# A nanobody against a Methanomicrobiales plasmid stabilization protein

A phenylalanine on a helix was the landmark of this site on the target, a plasmid stabilization protein from Methanomicrobiales. It belonged to a hydrophobic patch bordered by lysines and acidic residues. All structures and binding effects described here came from a structure prediction model, so they are plausible guesses rather than measurements.

Target sequence: MVECKYKKACIKDLVNVPTTHKDKIAKIIFEDIPESDSIWECGLDITPMKGYPECYRVRVGKYRIGLKISDNIIKFYRIKSREEIYSVFP

Starting nanobody: QVQLQESGGGLVQAGGSLRLSCAASGQTSSIQRIGWFRQAPGKEREFVALIFFEDDLTYYADSVQGRFTISRDNAETTVYLQMNSLKPEDTAVYYCAARVSRRIVGSDKSRYWGQGTQVTVSS

The predicted pose of the binder on its target:
């Protein structure tokens, strides 16, 4: 059973994403993942972040969703471009 | 389980205002967030606004940013959508939906919908 939590910074990042990517990312983090039994079965391009065992990134076009997974809780931290995500996440 | 009831819809002229209410009942302590959605005839349901119960953080669709305000009353578990500067393209059936903690509810169902309230904006 998946439970999702959202950092304030993640929501602020989402506001600044251009509309086309914003709608897709919002659907992923607010609907697709929370409605699933497993994030791994959502058809997402999700990759572990080397050196950070609980940290993952999801690719959506040029954007990356930084998240942590622990104890069946998914915490969404940041949404940044490919070039920017590593300066702020983990 | 959670039940949601929308109210406050109606007919209004362009430039006018309406205030929608979403009253929640049942296992309301399980609610993590409530959002407003709308569906115009012949179109897909679209997101409007969202409020998180933990910290009252809000998020809006670009089409309503600056015109609509989502808020809530902790005492009654009621969420409001204040709609100002209404346009004919805001005409739709408006739905509220609650996302709940599956751990607290003890169920696989984590999203509950209201029945909808019609908003019609005339030019």
């Amino acid at each position: 059973m998946v439970e999702c939590k959202y950092k304030k910074a993640c929501i602020k990042d989402l506001v600044n994403v251009p509309t086309t990517h914003k709608d897709k990312i919002a659907k992923i983090i607010f609907e697709d993942i929370p409605e699933s039994d497993s994030i791994w079965e959502c058809g997402l391009d999700i990759t572990p972040m080397k050196g950070y065992p609980e940290c993952y990134r999801v690719r959506v076009g040029k954007y990356r969703i930084g998240l942590k997974i622990s104890d069946n809780i998914i915490k969404f931290y940041r949404i940044k471009s490919r070039e920017e995500i590593y300066s702020v996440f983990p | 389980q959670v039940q949601l009831q929308e109210s406050g819809g109606g007919l209004v002229q362009a430039g006018g205002s309406l205030r929608l209410s979403c009253a929640a009942s049942g296992q309301t302590s399980s609610i993590q967030r409530i959002g407003w959605f709308r569906q115009a005839p012949g179109k897909e349901r679209e997101f409007v606004a969202l409020i998180f119960f933990e910290d009252d953080l809000t998020y809006y669709a670009d089409s309503v940013q600056g015109r609509f305000t989502i808020s809530r009353d902790n005492a009654e578990t009621t969420v409001y959508l204040q709609m100002n500067s209404l346009k004919p393209e805001d005409t739709a059936v408006y739905y509220c939906a609650a996302r709940v903690s599956r751990r607290i509810v003890g169920s696989d169902k984590s999203r509950y919908w209201g029945q909808g309230t019609q908003v019609t904006v005339s030019s």

Numbering runs sequentially along each chain, not by an antibody scheme. At the start, the binder's CDR2 covered target Y6, I11 and the landmark F30, while CDR3 reached target E3, E35 and D37. Each trial was made from, and compared with, the best design so far, called the template.

## The hydrophobic patch and its acidic border

Trial 1 combined R to L at position 33 in CDR1, L to I at position 50 in CDR2 and R to Y at position 102 in CDR3. It scored below the template. Binder R33 had hydrogen-bonded to the backbone of target F30, L50 had rested against that residue, and R102 had formed a salt bridge with target D37. The variant could not be placed reliably, so the cost of losing the arginines was only a possible explanation.

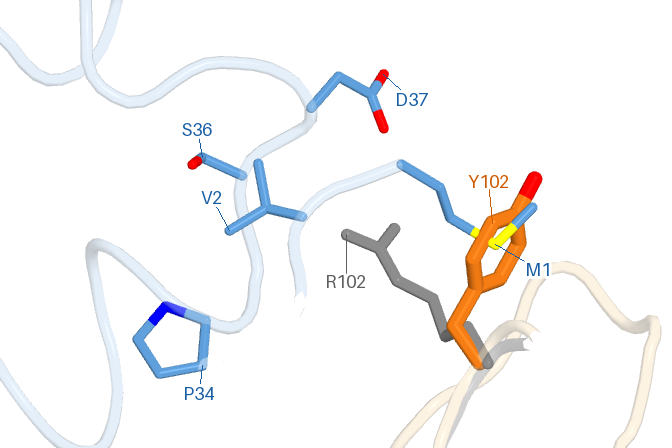
R to Y at position 102, overlaid on the earlier pose, with the old side chain gray, the new one orange and target M1, V2, P34, S36 and D37 blue. Dashes in these pictures mark polar contacts in a single prediction; the discussion ignores those that don't recur across predictions.

Trial 2, Y to R at position 59 in CDR2, gave a poorer predicted binder. The tyrosine had spread across target I11, L14, V15 and F30. No dependable pose emerged, but a charged group would presumably suit that greasy surface less than a broad ring.

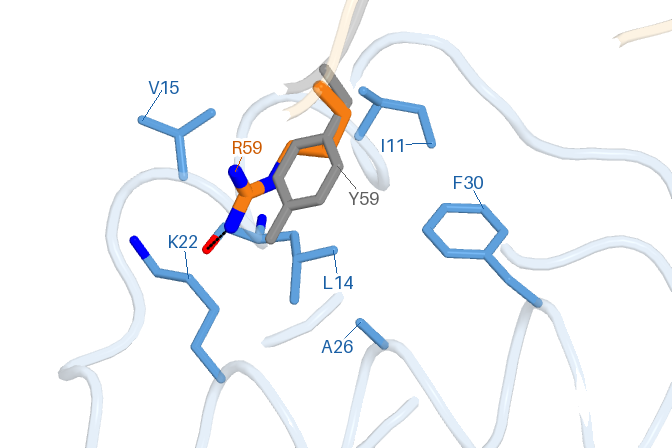
Y to R at position 59, beside target I11, L14, V15 and F30.

In trial 3, L to A at position 57 in CDR2 was predicted to be damaging. The leucine had leaned on target K8 and I11. Shortening it may have removed useful packing in this version of the loop, although the new binding geometry was uncertain.

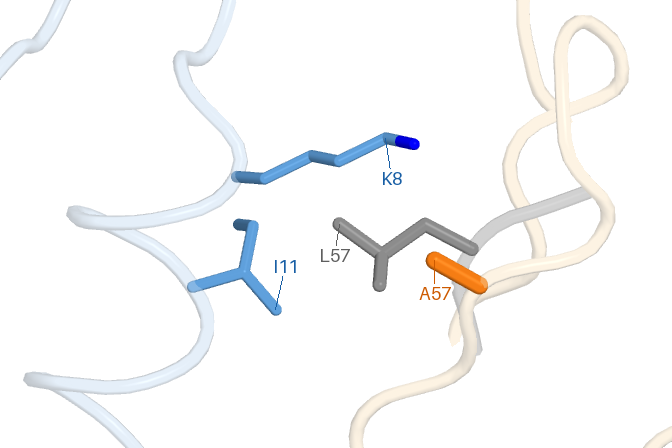
L to A at position 57, with target K8 and I11.

Trial 4 paired F to R at position 52 with T to E at position 58, both in CDR2, and underperformed in silico. Binder F52 had sat against target Y6, I11 and F30, while T58 only grazed I11. Bringing charges to this patch was a likely problem, but there was no trustworthy pose, and neither substitution was tested alone.

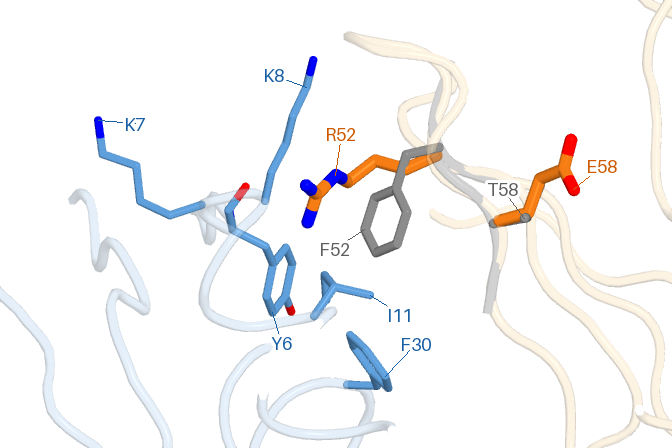
F to R at position 52 and T to E at position 58, overlaid on the earlier pose near target Y6, I11 and F30.

Trial 5 changed S to G at position 101 in CDR3 and was inferior by the score. The serine had hydrogen-bonded to target E3. Glycine has no hydroxyl and loosens a loop, and either effect could have mattered; the variant's placement was unresolved.

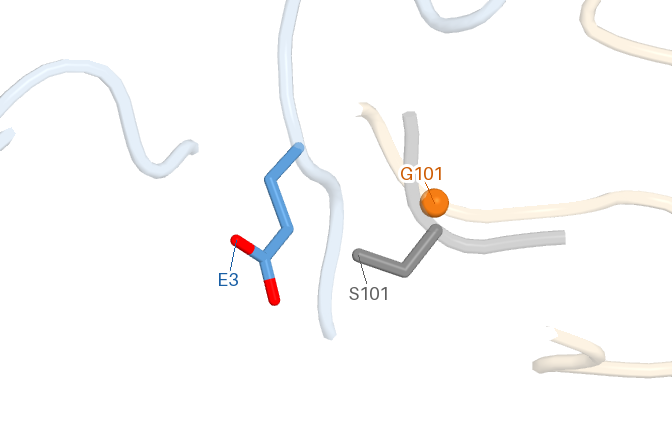
S to G at position 101, next to target E3.

Trial 6, F to L at position 52, scored far above the template and replaced it. The leucine stayed against target Y6 and I11 but no longer reached F30, which binder R33 now packed against. Binder L57 also lost its contact with target I11. The smaller hydrophobic side chain may have let its neighbours settle more comfortably, even though it touched less of the patch itself.

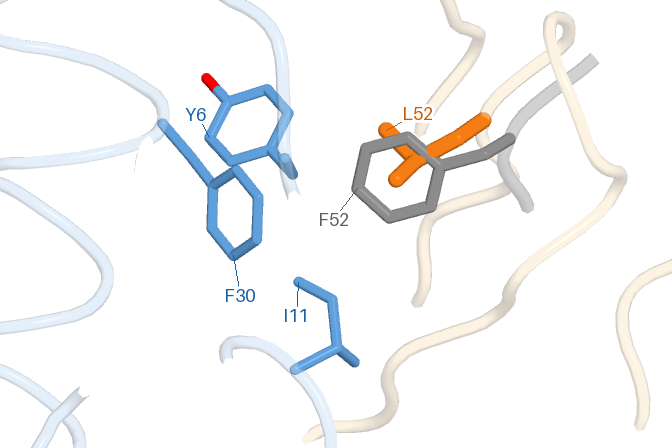
F to L at position 52, among target Y6, I11 and F30.

## CDR1 and the CDR2 turn

Trial 7 made Q to L at position 32 in CDR1 and L to A at position 57. The pair scored below the template. Binder Q32's hydrogen bond to target E3 gave way to a glancing touch, and A57 found no stable partner where leucine had met target K8. Binder D55 now lay against that lysine, apparently without making up for the losses.

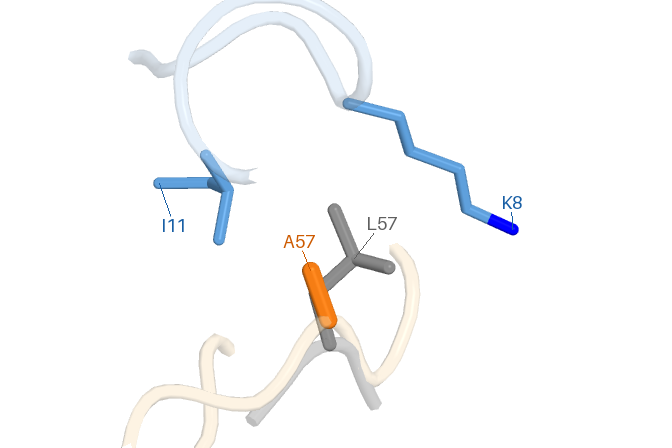
L to A at position 57, near target K8 and I11.

Trial 8 brought together R to Y at position 33, L to F at position 52 and V to I at position 100 in CDR3, yielding a far poorer predicted binder. Binder R33 had hydrogen-bonded to target Y6 and the F30 backbone, whereas V100 had no persistent contact. The variant lacked a credible pose. Undoing the substitution from trial 6 probably contributed, and a bulky ring at position 33 may have added to the cost.

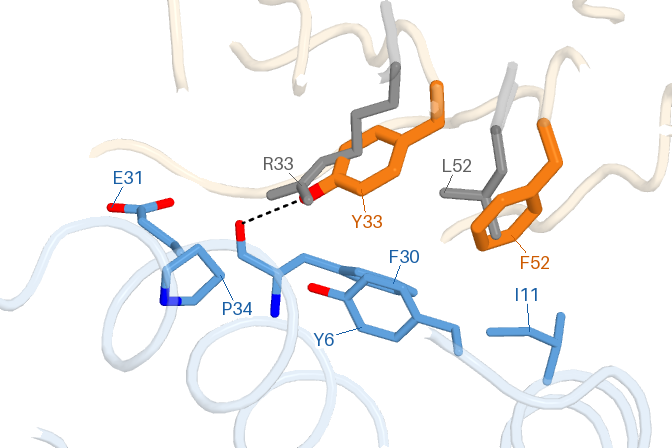
R to Y at position 33 and L to F at position 52, with target Y6, I11, F30 and E31.

In trial 9, D to N at position 55 in CDR2 was predicted to be tolerated, scoring about level with the template. The aspartate had no lasting contact in this template, while asparagine, whose amide can donate a hydrogen bond, bonded to the backbone of target Y6. That brought no clear benefit, and the template stayed as it was.

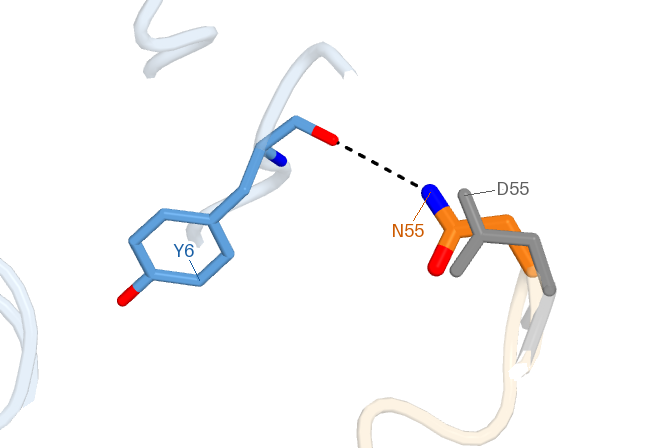
D to N at position 55, beside target Y6.

Trial 10 combined D to N at position 55 with L to A at position 57. It outperformed the template in silico by a wide margin, and both substitutions were carried forward. Binder N55 again bonded to the backbone of target Y6, but now also lay against target K8 and hydrogen-bonded to it through its own backbone. Binder A57 touched target I11, where leucine had touched K8, and binder E54 gained a bond to the Y6 backbone.

Alanine was the only difference from trial 9, yet it had featured in poorer designs when position 55 was aspartate. A reasonable inference is that the small side chain let the turn seat more closely, which paid off when asparagine was there to make the bonds.

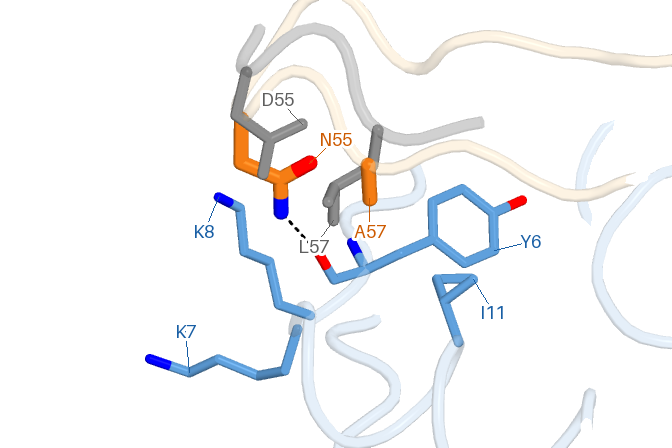
D to N at position 55 and L to A at position 57, along target Y6, K7, K8 and I11.

## CDR1, CDR3 and the target's carboxylates

Trial 11, R to V at position 33 with S to K at position 110 in CDR3, scored about the same as the template and was not kept. Valine gave up the arginine's contacts with target F30, and lysine lay along target E35, which serine had only brushed. Binder R99 left E35 and hydrogen-bonded to target Y6 and the F30 backbone. One arginine thus seemed to cover for another.

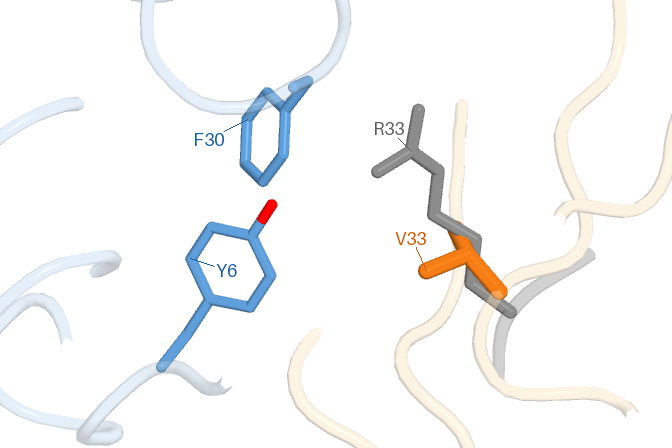
R to V at position 33, with target Y6 and F30.

Trial 12 introduced Q to L at position 32, plus I to L at position 104 and V to T at position 105 in CDR3. Superior by the score, it became the template. Binder L32 packed against target E3 in place of glutamine's hydrogen bond, while positions 104 and 105 had no regular target contact before or after. Binder R33 gained a salt bridge to target E31, and R99 a bond to the target's F30 backbone. The benefit may have been indirect, and no single substitution could be credited.

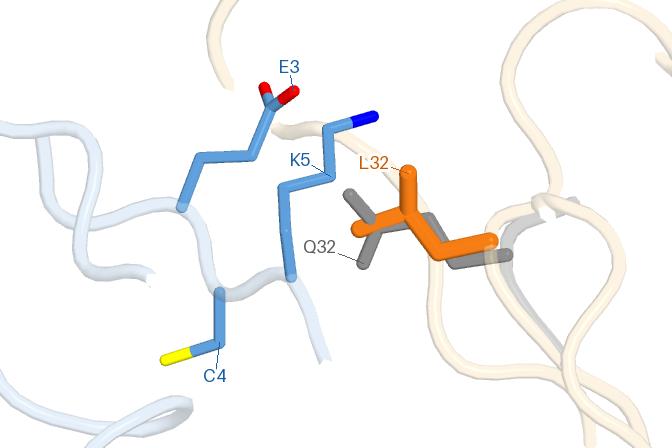
Q to L at position 32, beside target E3, C4 and K5.

Trial 13 made S to L at position 29 in CDR1, R to Q at position 33 and R to Y at position 111 in CDR3. The set was predicted to be severely damaging. Position 29 stayed out of the interface. Binder Q33 lost the contacts with target F30 and E31, and Y111 lost the salt bridges to target E31 and E35. Binder R99 also let go of E31, and E54 of the target's Y6 backbone. Since trial 11 had tolerated losing R33, the wider loss of positive charge opposite these glutamates was the likelier cause.

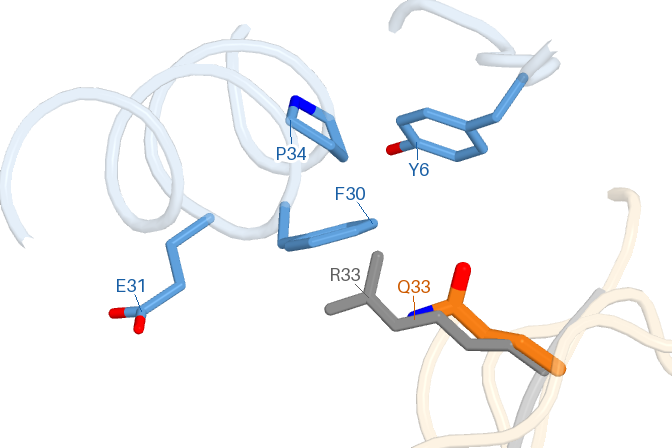
R to Q at position 33, near target Y6, F30, E31 and P34.

Trial 14 combined L to M at position 52, R to L at position 102 and R to I at position 103, and scored far below the template. Methionine kept leucine's contacts and added target F30, while binder R33 lost its packing there and its bridge to target E31. In CDR3, L102 still touched target M1 and I103 met target E3 and I73, but the arginines' salt bridges to D37 and E3 were gone. Nonpolar contact was probably a poor exchange for charge pairing, though the longer residue at position 52 may have shared the blame.

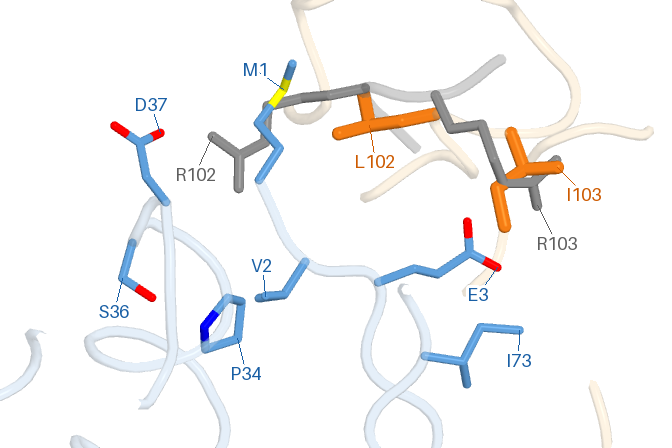
R to L at position 102 and R to I at position 103, with target M1, E3, D37 and I73.

## CDR2 along the target's N-terminal strand

Trial 15 changed L to F at position 52, D to G at position 56 and A to I at position 57, all in CDR2. It was far inferior by the score. Binder L52 and A57 had both contacted target I11, while D56 had no consistent partner. Enlarging both hydrophobic residues could have crowded the patch, but no reliable pose was available to confirm it.

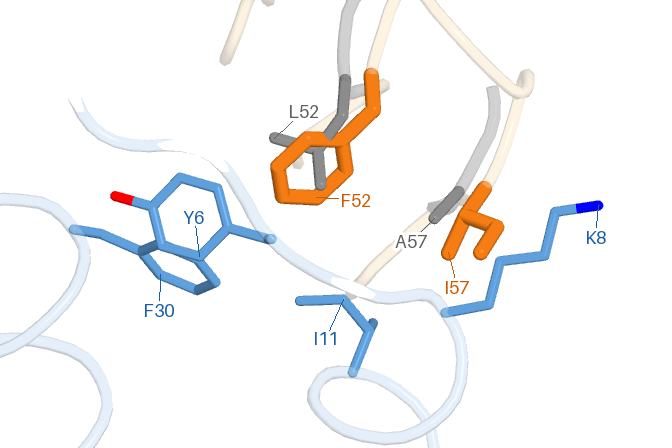
L to F at position 52 and A to I at position 57, among target Y6, K8, I11 and F30.

With E to Q at position 54 in CDR2 and R to S at position 111, trial 16 underperformed in silico. Glutamine preserved the contact with target K5 and the bond to the Y6 backbone, though not the packing against Y6. Serine lost the bridges to target E31 and E35, and binder R33 and R99 also parted from E31. As in trial 13, this suggested that R111 supported a larger charged network, although it was never changed alone.

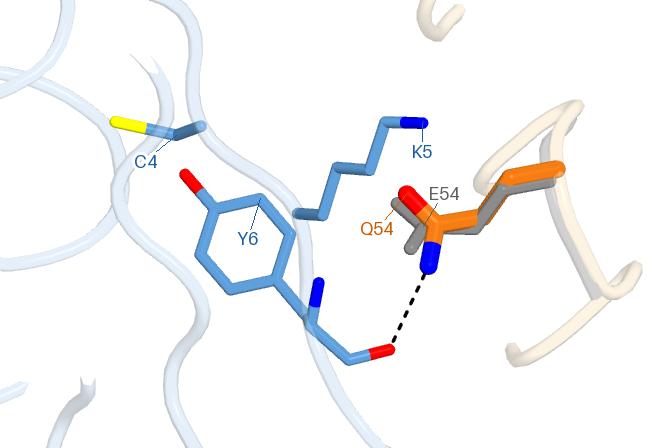
E to Q at position 54, beside target C4, K5 and Y6.

Trial 17, L to K at position 52 with E to D at position 54, produced a much poorer predicted binder. Its placement was too uncertain to interpret. Lysine would put a charge where leucine had met target Y6 and I11, and the shorter aspartate might not reach the Y6 backbone as glutamate had.

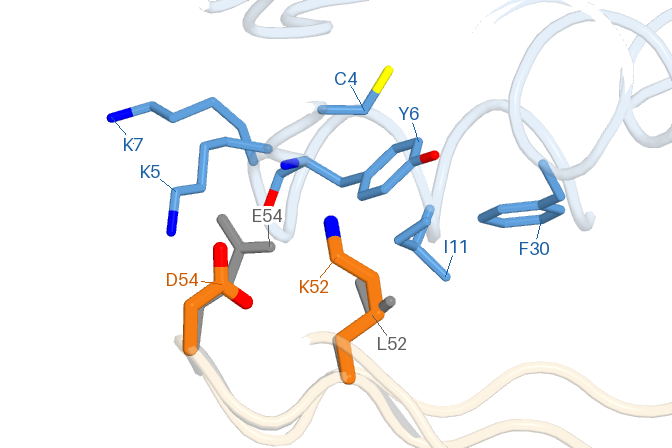
L to K at position 52 and E to D at position 54, overlaid on the earlier pose near target K5, Y6, I11 and F30.

Trial 18 made N to D at position 55 and A to I at position 57, and scored below the template. Aspartate merely skimmed target Y6, losing asparagine's hydrogen bonds to Y6 and K8. Isoleucine reached target K8 as well as I11, but binder L52 came away from I11 and binder E54 from target K5. This fitted the idea that the amide and its small neighbour worked together.

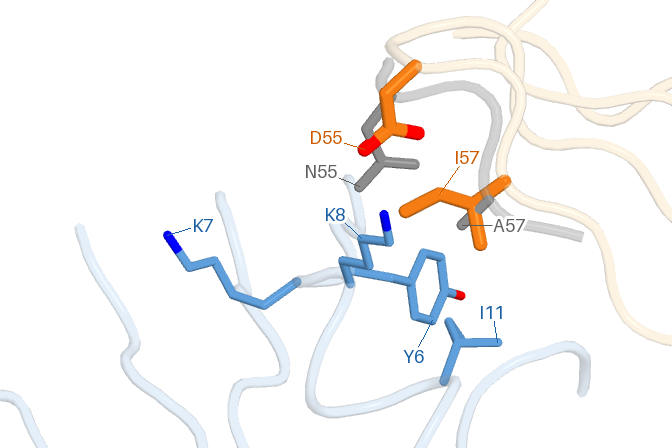
N to D at position 55 and A to I at position 57, along target Y6, K7, K8 and I11.

## The whole interface

The best design was the one from trial 12, which scored far above the start and had a confidently predicted interface. It carried L32, L52, N55, A57, L104 and T105 as its substitutions.

Final nanobody: QVQLQESGGGLVQAGGSLRLSCAASGQTSSILRIGWFRQAPGKEREFVALILFENDATYYADSVQGRFTISRDNAETTVYLQMNSLKPEDTAVYYCAARVSRRLTGSDKSRYWGQGTQVTVSS

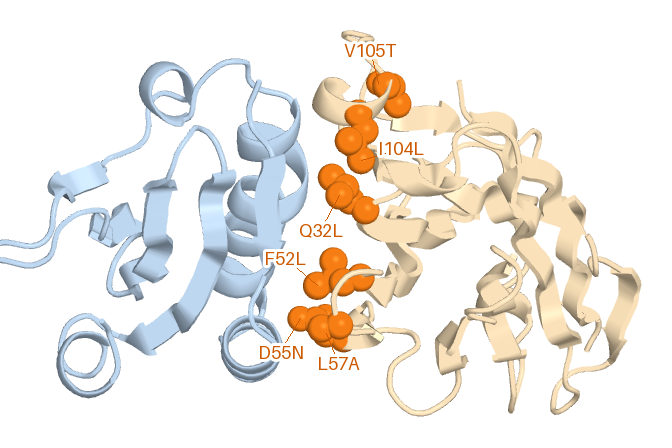
The final complex, with the target pale blue, the binder pale orange and side chains that differ from the start as orange spheres.

On the hydrophobic patch around target I11 and F30, the predictions favored nonpolar side chains of the proper size: binder L52 and the broad ring of Y59, with L50 alongside. At target Y6 to K8, they favored N55 paired with a small A57, with binder E54 also bonding to the target backbone.

Opposite target E3, E31, E35 and D37, the preferred design kept arginines at binder positions 33, 99, 102, 103 and 111, plus the hydroxyl of S101. R33 looked replaceable in one variant where R99 took over its hydrogen bond. The predictions argued against charge or a phenyl ring at position 52, arginine at 59, a bulky residue at 57 once N55 was present, and trading the CDR3 salt bridges for uncharged side chains.